Engineer: The site is a face of beta strands and loops, where greasy side chains lie among charged ones and exposed backbone. How does a helical binder cover the former while satisfying the latter? The target is proteasome assembly chaperone 3 from Ophiocordycipitaceae, and the binder is a 65-residue minibinder.

Target sequence: MGDSPAGAAEPVRLSIPLPRSLDTRVYLRLSTQTKAIVLSLTTASQDELAAPKAMGSFVYALPNRFDAQQPLSTTLFSHEPTVEFTTRLAKLIARRAQLPAYVTNSMSFADAGMGGTVEEEMEAFRGIVDVVLERLRGLQTASGAATQNAHP

Starting binder: NELSEEELAAIKKQLKKSKKRLKKFFRKNPKLVKASGLDDDDEDEVDKILEEALATAFPFQKQFQ

Computed backbone of the complex, before any changes:
């Protein structure tokens, strides 16, 4: 048994570019617990990876069994520049995954190429959603991999 | 190993606040909590999830070098 099968529930660690930034990226840590999804977001350049980050916003979202289009959320810690973004993301993940979502977000758009316009924030949001949802499918598929027939 | 005493203290303080807020949210939505299967959750597991989520910035340093 030299090579183990893939370990269940290992966190996925990703990064994507911050829109139009030369060297700042969005870093994501995504894990699935038995009954929950945990996502953490920050931005950093390579030089900043060693530095501690301030706490951003922290939001919990819960699927709404009584109205699937209206997930509920509560803010566990609010940081005004990030709380709306974090809330929208947590509610989307909870609705799509049908699990509670814990989302922290300490991203800063100051190093985006135009300094964090609405368009840059929306571009980042879509990019984060795309990679998170794709990886959530992969994590859940890997735990049930014996019945897999999915190839693109 | 990479969390300072100051970071640990901040996490513990925020954990206490976040846990209170989450319990309040559950009390306000009891039918949804029951329908979602959350009424039998392990309090230690919720604490672990909250602590891990709050300690996120420090693990990023080690994981993306």
């Amino acid at each position: 048994m030299g090579d183990s099968p893939a370990g269940a529930a290992e966190p996925v660690r990703l990064s994507i570019p911050l829109p139009r930034s030369l060297d700042t990226r969005v870093y994501l840590r995504l894990s699935t617990q038995t009954k929950a999804i945990v996502l953490s977001l920050t931005t950093a350049s390579q030089d900043e990876l060693a530095a501690p980050k301030a706490m951003g916003s922290f939001v919990y979202a819960l699927p709404n069994r009584f109205d699937a289009q209206q997930p509920l959320s509560t803010t566990l810690f609010s940081h005004e520049p990030t709380v709306e973004f974090t809330t929208r993301l947590a509610k989307l993940i909870a609705r799509r995954a049908q699990l509670p979502a814990y989302v922290t977000n300490s991203m800063s758009f100051a190093d985006a190429g135009m300094g964090g316009t609405v368009e840059e924030e929306m571009e980042a949001f879509r990019g984060i959603v795309d990679v998170v949802l794709e990886r959530l499918r992969g994590l859940q598929t890997a735990s049930g991999a014996a019945t897999q027939n999915a190839h693109p | 190993n990479e969390l300072s005493e100051e970071e640990l203290a901040a996490i513990k303080k925020q954990l206490k606040k976040s846990k209170k807020r989450l319990k309040k949210f559950f009390r306000k939505n009891p039918k949804l909590v029951k329908a979602s299967g959350l009424d039998d959750d392990d309090e230690d597991e919720v604490d672990k999830i909250l602590e891990e989520a709050l300690a996120t910035a420090f693990p990023f340093q080690k994981q993306f070098q």

Analyst: Every structure and outcome here is computed, not measured. Initially, the binder's first helix lies against target Tyr60 and Leu76, its second meets the loop around target Phe66, and its third crosses the strands bearing target Arg29 and Phe58. Each trial edits the incumbent, the best binder so far.

Engineer: What happens to affinity with Arg21→Lys, Asn29→His, Thr56→Ser and Gln61→Arg?

Analyst: Predicted affinity rises, and all four edits carry forward. In the third helix, Gln61 only grazed the target, whereas Arg61 hydrogen-bonds to the backbone of target Thr43 and Glu48, despite the nearby positive charge of target Lys53. Ser56 switches its hydrogen bond from target Ser40 to Arg29. Loop residue His29 settles against target Leu72, while Lys21 loses a backbone bond to target Leu76. Arginine's reach plausibly helps, but no edit is isolated.

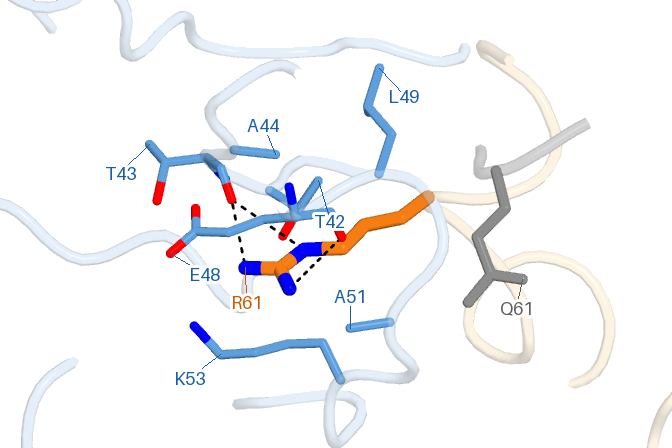
Gln61→Arg near target Thr43, Glu48 and Lys53, with the old side chain gray, the new one orange and target residues blue. Dashes in these pictures mark polar contacts in a single prediction; only those that persist from model to model count as bonds in the text.

Engineer: Is the effect of Ser36→Gly and Ser56→Lys positive, negative or null?

Analyst: Strongly negative, by prediction. Lys56 gives up serine's hydrogen bond to target Arg29, and binder Glu52 loses its salt bridge to that arginine. A positive side chain probably sits badly here. Position 36 makes only glancing contact either way, though glycine could loosen the second helix.

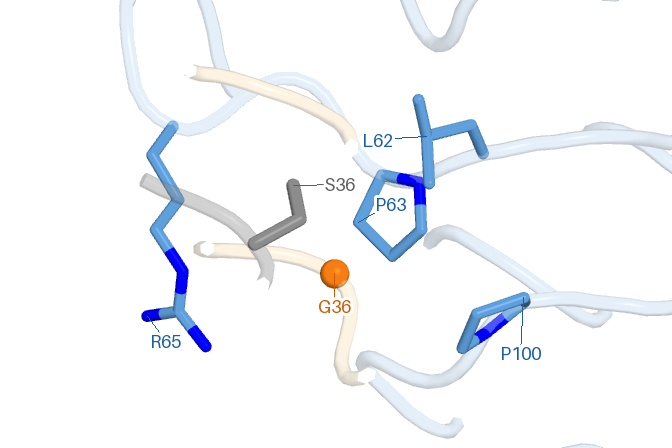
Ser36→Gly near target Leu62, Pro63 and Arg65.

Engineer: Tighter or looser binding after Glu45→Arg, Glu52→Pro, Arg61→Phe and Phe64→Gly?

Analyst: Looser in the model, and the pose shifts. All four lie in the third helix. Pro52 forfeits the salt bridge to target Arg29, Phe61 cannot make arginine's backbone bonds, and Gly64 abandons target Arg13, Tyr27 and Leu28. New packing, including Arg45 against target Tyr102, apparently cannot compensate.

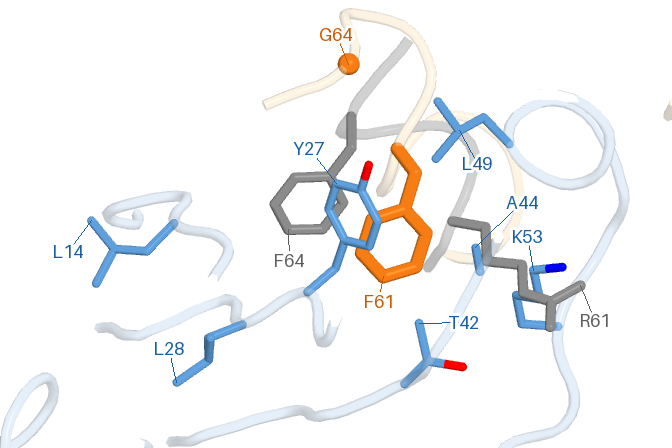
Arg61→Phe and Phe64→Gly near target Tyr27, Leu28 and Thr42.

Engineer: What verdict would you give Phe25→Glu, His29→Tyr, Leu54→Tyr and Arg61→His?

Analyst: Very unfavourable; predicted binding drops sharply, with no reliable pose to inspect. In the incumbent, Phe25 of the first helix covers target Tyr60, Leu62 and Leu72, a greasy patch likely to reject a carboxylate. The other edits disturb binder His29 against target Leu72, binder Leu54 against target Met55 and Phe58, and the Arg61 hydrogen bonds.

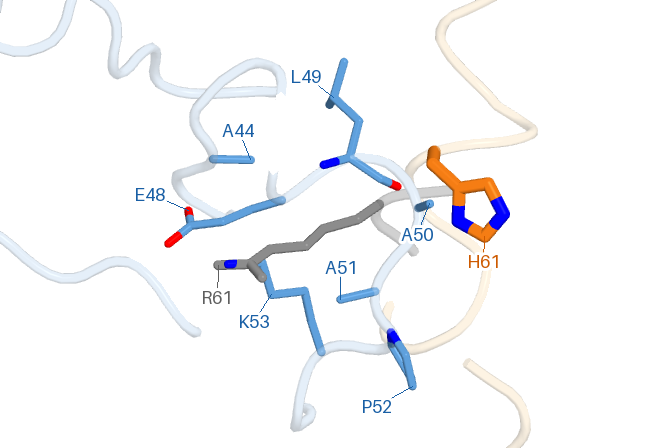
Arg61→His near target Glu48, Leu49 and Lys53.

Engineer: Is the interaction likely to be reinforced by Leu22→Asn, Leu38→Ala, Val46→Ile and Gln63→Leu?

Analyst: No, it is predicted to be badly undermined, and the binder's placement becomes uncertain. Leu22 in the first helix rested against target Tyr60 and Tyr102, and loop residue Leu38 against target Leu62, so polar or smaller replacements may cover them poorly. Leucine also cannot reproduce Gln63's hydrogen bonds to target Arg13 and Arg29. Binder Val46 was peripheral.

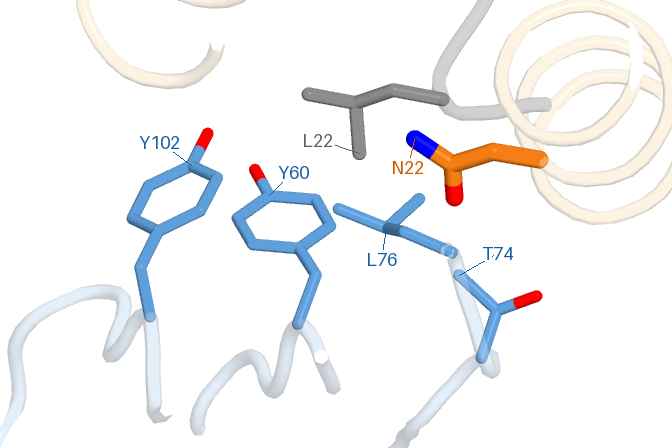
Leu22→Asn near target Tyr60, Leu76 and Tyr102.

Engineer: Is the variant with Gln14→Trp, Val46→Tyr, Phe60→His and Phe64→Trp a poorer binder than the incumbent?

Analyst: Yes, it is predicted to be poorer. Binder Phe60 spanned the strands around target Tyr27 and Ser40, but the more polar His60 finds no lasting contact. Trp14 keeps its packing but loses glutamine's bond to the backbone of target Leu76. Trp64 trades target Arg13 for Arg29, and Tyr46 stays peripheral. Binder Arg61 also loses its backbone bonds, so the damage may extend beyond the edited positions.

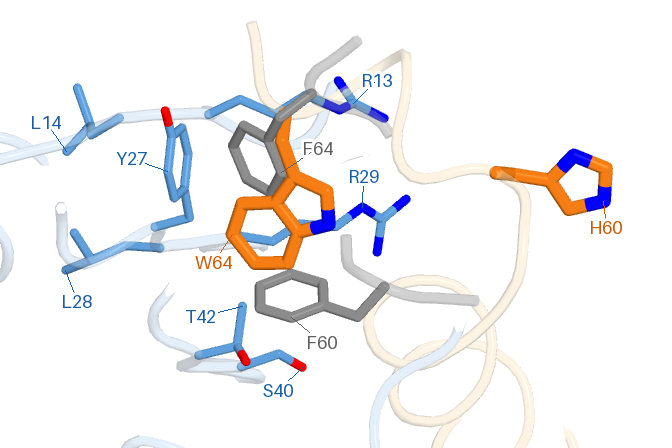
Phe64→Trp and Phe60→His near target Tyr27, Arg29 and Ser40.

Engineer: How does affinity respond to Ser18→Asn, Phe25→Ile, Ser56→Ala and Arg61→Tyr?

Analyst: Predicted affinity falls steeply, and no dependable pose emerges. Isoleucine may cover the patch around target Tyr60 less well than Phe25's flat ring. Ala56 has no hydroxyl for target Arg29, tyrosine lacks Arg61's several hydrogen-bond donors, and Asn18 adds polar bulk beside target Leu76. Any of these could contribute.

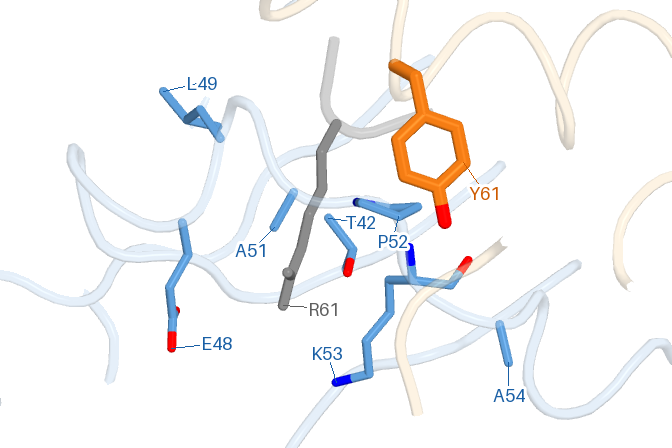
Arg61→Tyr near target Glu48, Leu49 and Lys53, with the variant laid onto the earlier design's pose.

Engineer: What is the effect of Ser18→Phe, Leu22→Phe, Ala35→Asn and Ser56→Thr?

Analyst: Strongly negative in the prediction, with the pose unresolved. Each edit enlarges a residue already touching the target. Two new rings on the first helix might crowd target Leu76 and Tyr60, and Asn35 might crowd target Arg65 and Phe66. Thr56, beside target Arg29, merely restores the starting residue.

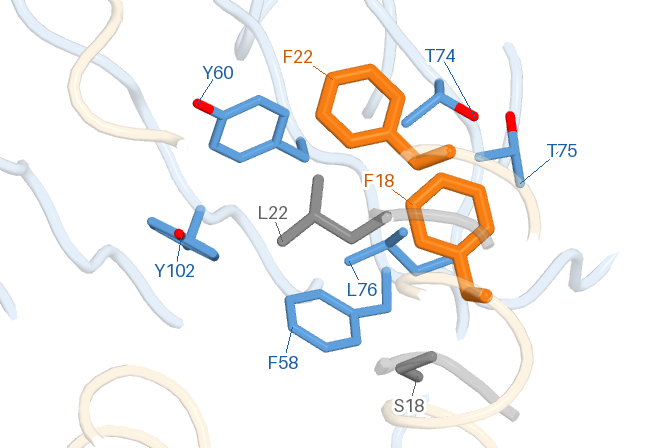
Ser18→Phe and Leu22→Phe near target Tyr60, Leu76 and Tyr102, with the variant laid onto the earlier design's pose.

Engineer: Tighter or looser with Leu32→His, Leu38→Met, Leu54→Pro and Ala57→Lys?

Analyst: Much looser, as modelled, without a trustworthy pose. Leu32 in the second helix nestled among target Leu62, Phe66 and Leu72, which probably suit histidine less well. Pro54 could kink the third helix, and Lys57 puts a long, charged chain where alanine met target Met55 and Thr104. Met38, replacing a leucine against target Leu62, is chemically milder.

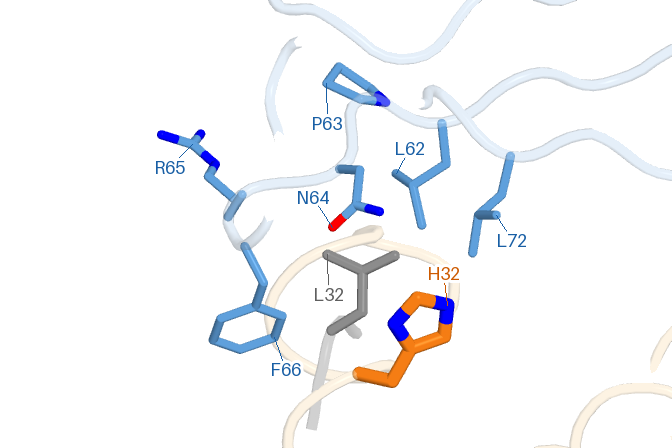
Leu32→His near target Leu62, Phe66 and Leu72, with the variant laid onto the earlier design's pose.

Engineer: Your verdict on Phe25→Leu and Ser56→Ala?

Analyst: Unfavourable; computed binding goes down. Leu25 keeps target Tyr60 and Thr74 but no longer reaches Leu62, Leu72 or Ser73. Ala56 still touches target Arg29, without the hydrogen bond. Hydrophobicity alone seems insufficient at binder position 25, although the lost hydroxyl could share the blame.

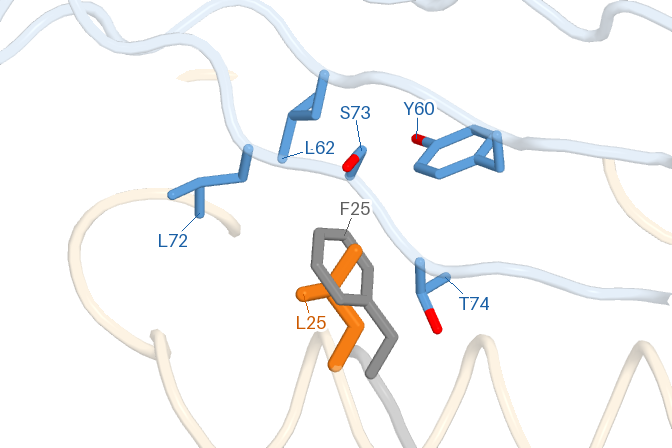
Phe25→Leu near target Tyr60, Leu62, Leu72 and Thr74.

Engineer: Would Leu22→Asn, Glu52→Arg, Ala53→Leu and Phe58→Arg reinforce the interaction?

Analyst: No, the prediction is that they severely undermine it, leaving no credible pose. Arg52 would replace the salt bridge to target Arg29 with repulsion, and Leu53 may crowd target Phe58. Binder Phe58 lay against target Met55, and Leu22 against target Tyr60 and Tyr102, so both of those edits put polar groups on largely nonpolar surfaces.

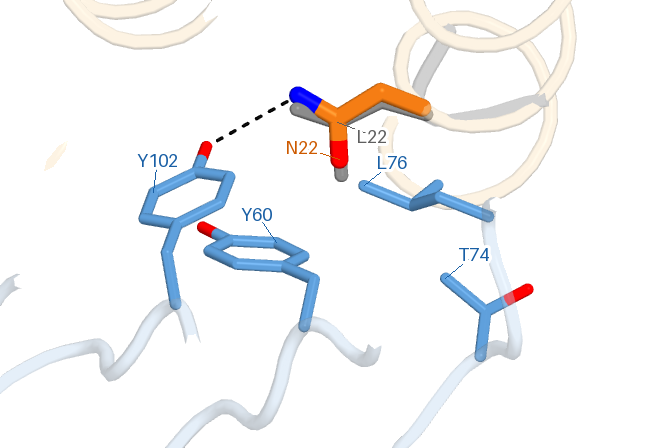
Leu22→Asn near target Tyr60, Thr74 and Tyr102.

Engineer: Is the variant with Glu51→Leu and Phe60→Leu a poorer binder than the incumbent?

Analyst: No, it is predicted to be a better binder, and both edits carry forward. Leu60 keeps target Ser40, Leu41 and Thr42 while releasing Tyr27, Leu28 and Arg29, and binder Arg61 gains a backbone bond to target Ala51. Perhaps a compact, nonpolar residue seats the third helix better, which would also fit histidine's loss of contact there. Binder position 51 makes no sustained contact before or after, but an indirect contribution remains possible.

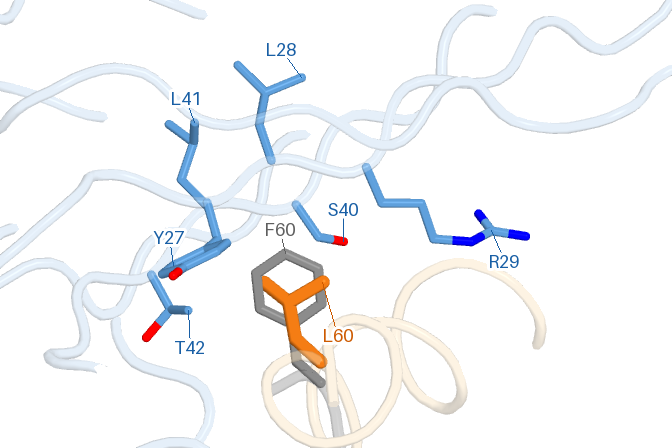
Phe60→Leu near target Arg29, Ser40, Leu41 and Thr42.

Engineer: What happens to affinity with Lys31→Val, Ala57→Ser, Lys62→Gly and Gln65→Phe?

Analyst: Predicted affinity falls a long way. Val31 still meets target Phe66 and Ser57 still meets target Thr104, but the terminal Phe65 loses glutamine's contact with target Leu49 and Ala50. Binder Leu54 also leaves target Met55. Gly62 replaces a peripheral lysine and might fray the third helix; the contacts alone hardly explain so large a drop.

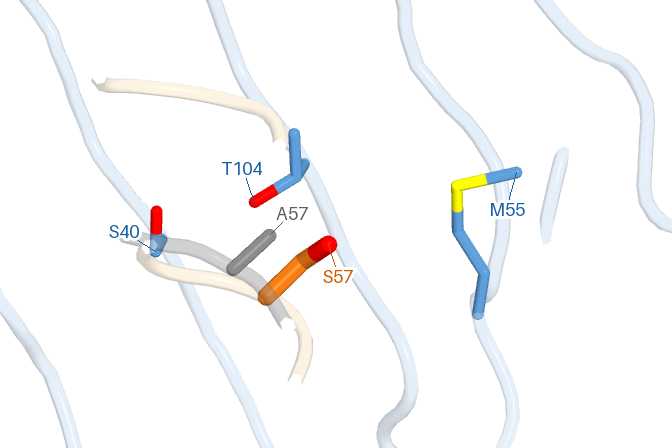
Ala57→Ser near target Ser40, Met55 and Thr104.

Engineer: Positive, negative or null for Leu32→Ala and Ser36→Ala?

Analyst: Negative, the model says. Leu32 filled the space among target Leu62, Arg65, Phe66 and Leu72, which alanine only brushes. Position 36, a turn further along the second helix, remains marginal. The missing leucine bulk is the likelier cause.

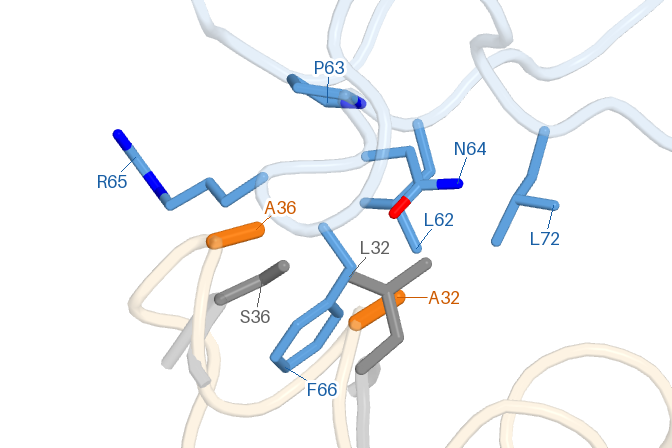
Leu32→Ala and Ser36→Ala near target Leu62, Arg65, Phe66 and Leu72.

Engineer: Tighter or looser after Ser56→Ile and Arg61→Gln?

Analyst: Far looser, by prediction. Ile56 touches target Arg29 and Ser40 but cannot hydrogen-bond through its side chain. Gln61 retains contact with target Leu49 and Lys53, yet loses the backbone bonds to Thr43, Glu48 and Ala51. Removing the like charge beside target Lys53 appears poor compensation for losing polar anchors at both positions.

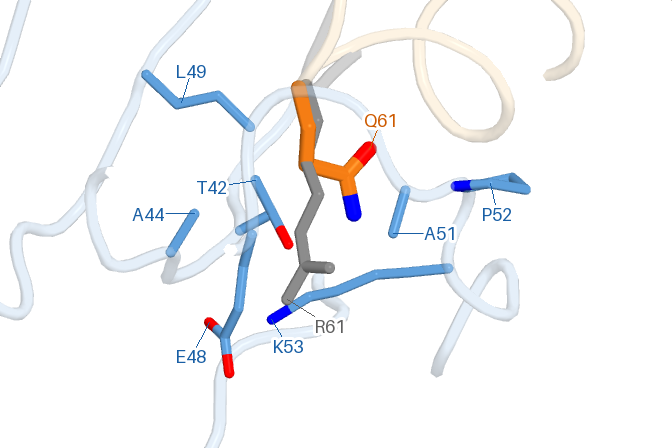
Arg61→Gln near target Glu48, Leu49, Ala51 and Lys53.

Engineer: How would you judge Lys21→Phe and Leu50→Trp?

Analyst: Very unfavourable; modelled binding goes far down. Phe21 touches target Leu76, as lysine did. In the third helix, Trp50 keeps target Phe58 but leaves Tyr102 for Met55 and Phe77. The pose shifts, and contacts with target Gln33 and Arg65 disappear, suggesting that the extra bulk pushes the binder out of place.

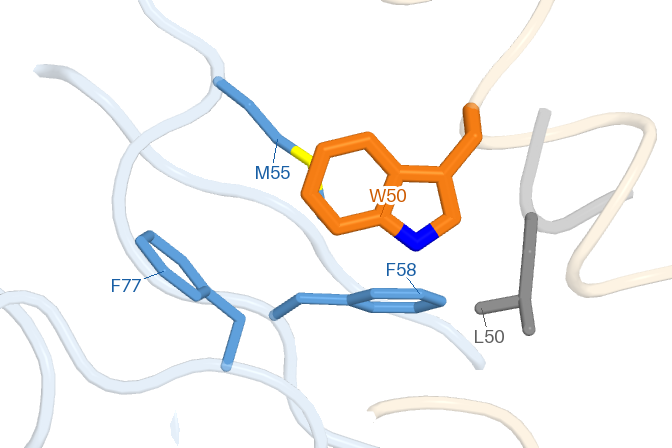
Leu50→Trp near target Met55, Phe58 and Phe77, with the old binder laid onto the new pose.

Engineer: Is the interaction likely to be reinforced by Leu22→Phe, Ile49→Leu, Leu50→Pro and Arg61→Thr?

Analyst: No, it is expected to be greatly weakened. Phe22 adds contact with target Tyr102, but the third helix loses ground. Binder Leu49 releases target Gln33 and Ala36, Pro50 leaves target Phe58, and Thr61 trades arginine's backbone bonds for contact with target Pro52. Proline may also distort the helix.

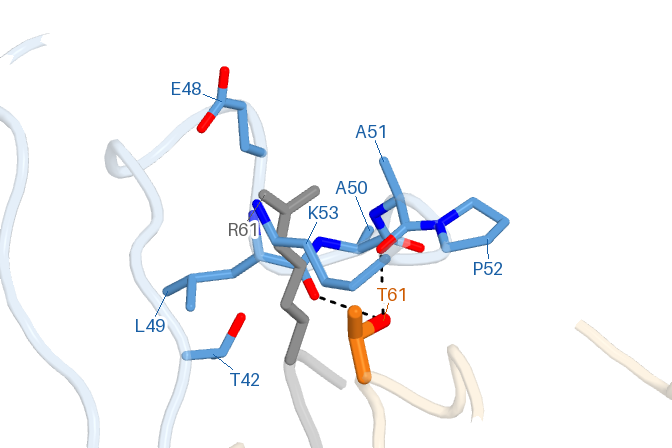
Arg61→Thr near target Glu48, Ala51 and Pro52.

Engineer: Which design comes out best overall?

Analyst: The incumbent carrying Arg21→Lys, Asn29→His, Glu51→Leu, Thr56→Ser, Phe60→Leu and Gln61→Arg. It is predicted to bind far better than the start, with a confidently modelled interface.

Final binder: NELSEEELAAIKKQLKKSKKKLKKFFRKHPKLVKASGLDDDDEDEVDKILLEALASAFPLRKQFQ

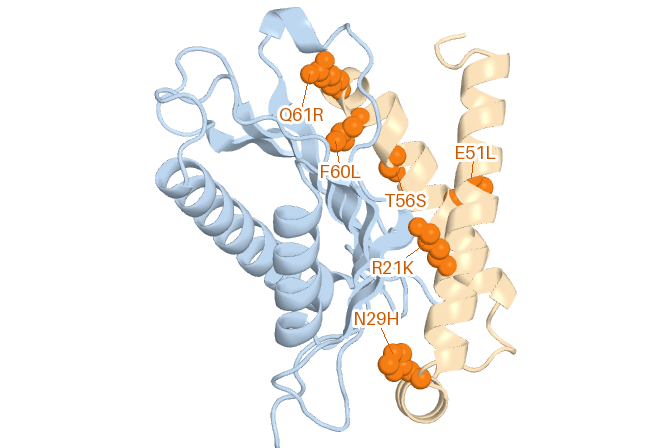
The whole final complex, with the target pale blue, the binder pale orange and side chains that differ from the start as orange spheres.

Engineer: So what does this target want from a binder?

Analyst: The predictions favour well-fitted nonpolar packing bordered by polar anchors, though grouped edits make each preference an inference. The binder's Phe25 offers a broad ring to target Tyr60, Leu62 and Leu72, flanked by Leu22, while its Leu32 fills the space beside target Phe66. Its Leu50 and Leu54 cover target Phe58, its compact Leu60 sits over target Ser40 and Thr42, and its Phe64 meets target Tyr27.

For polar anchors, they favour an acid at binder position 52 and a small hydroxyl at 56, both facing target Arg29, with arginine at 61 reaching the backbone of target Thr43, Glu48 and Ala51. They disfavour positive charge facing target Arg29, polar or undersized residues on the greasy patches, large rings at binder positions 18, 22 and 50, and proline or glycine within the helices.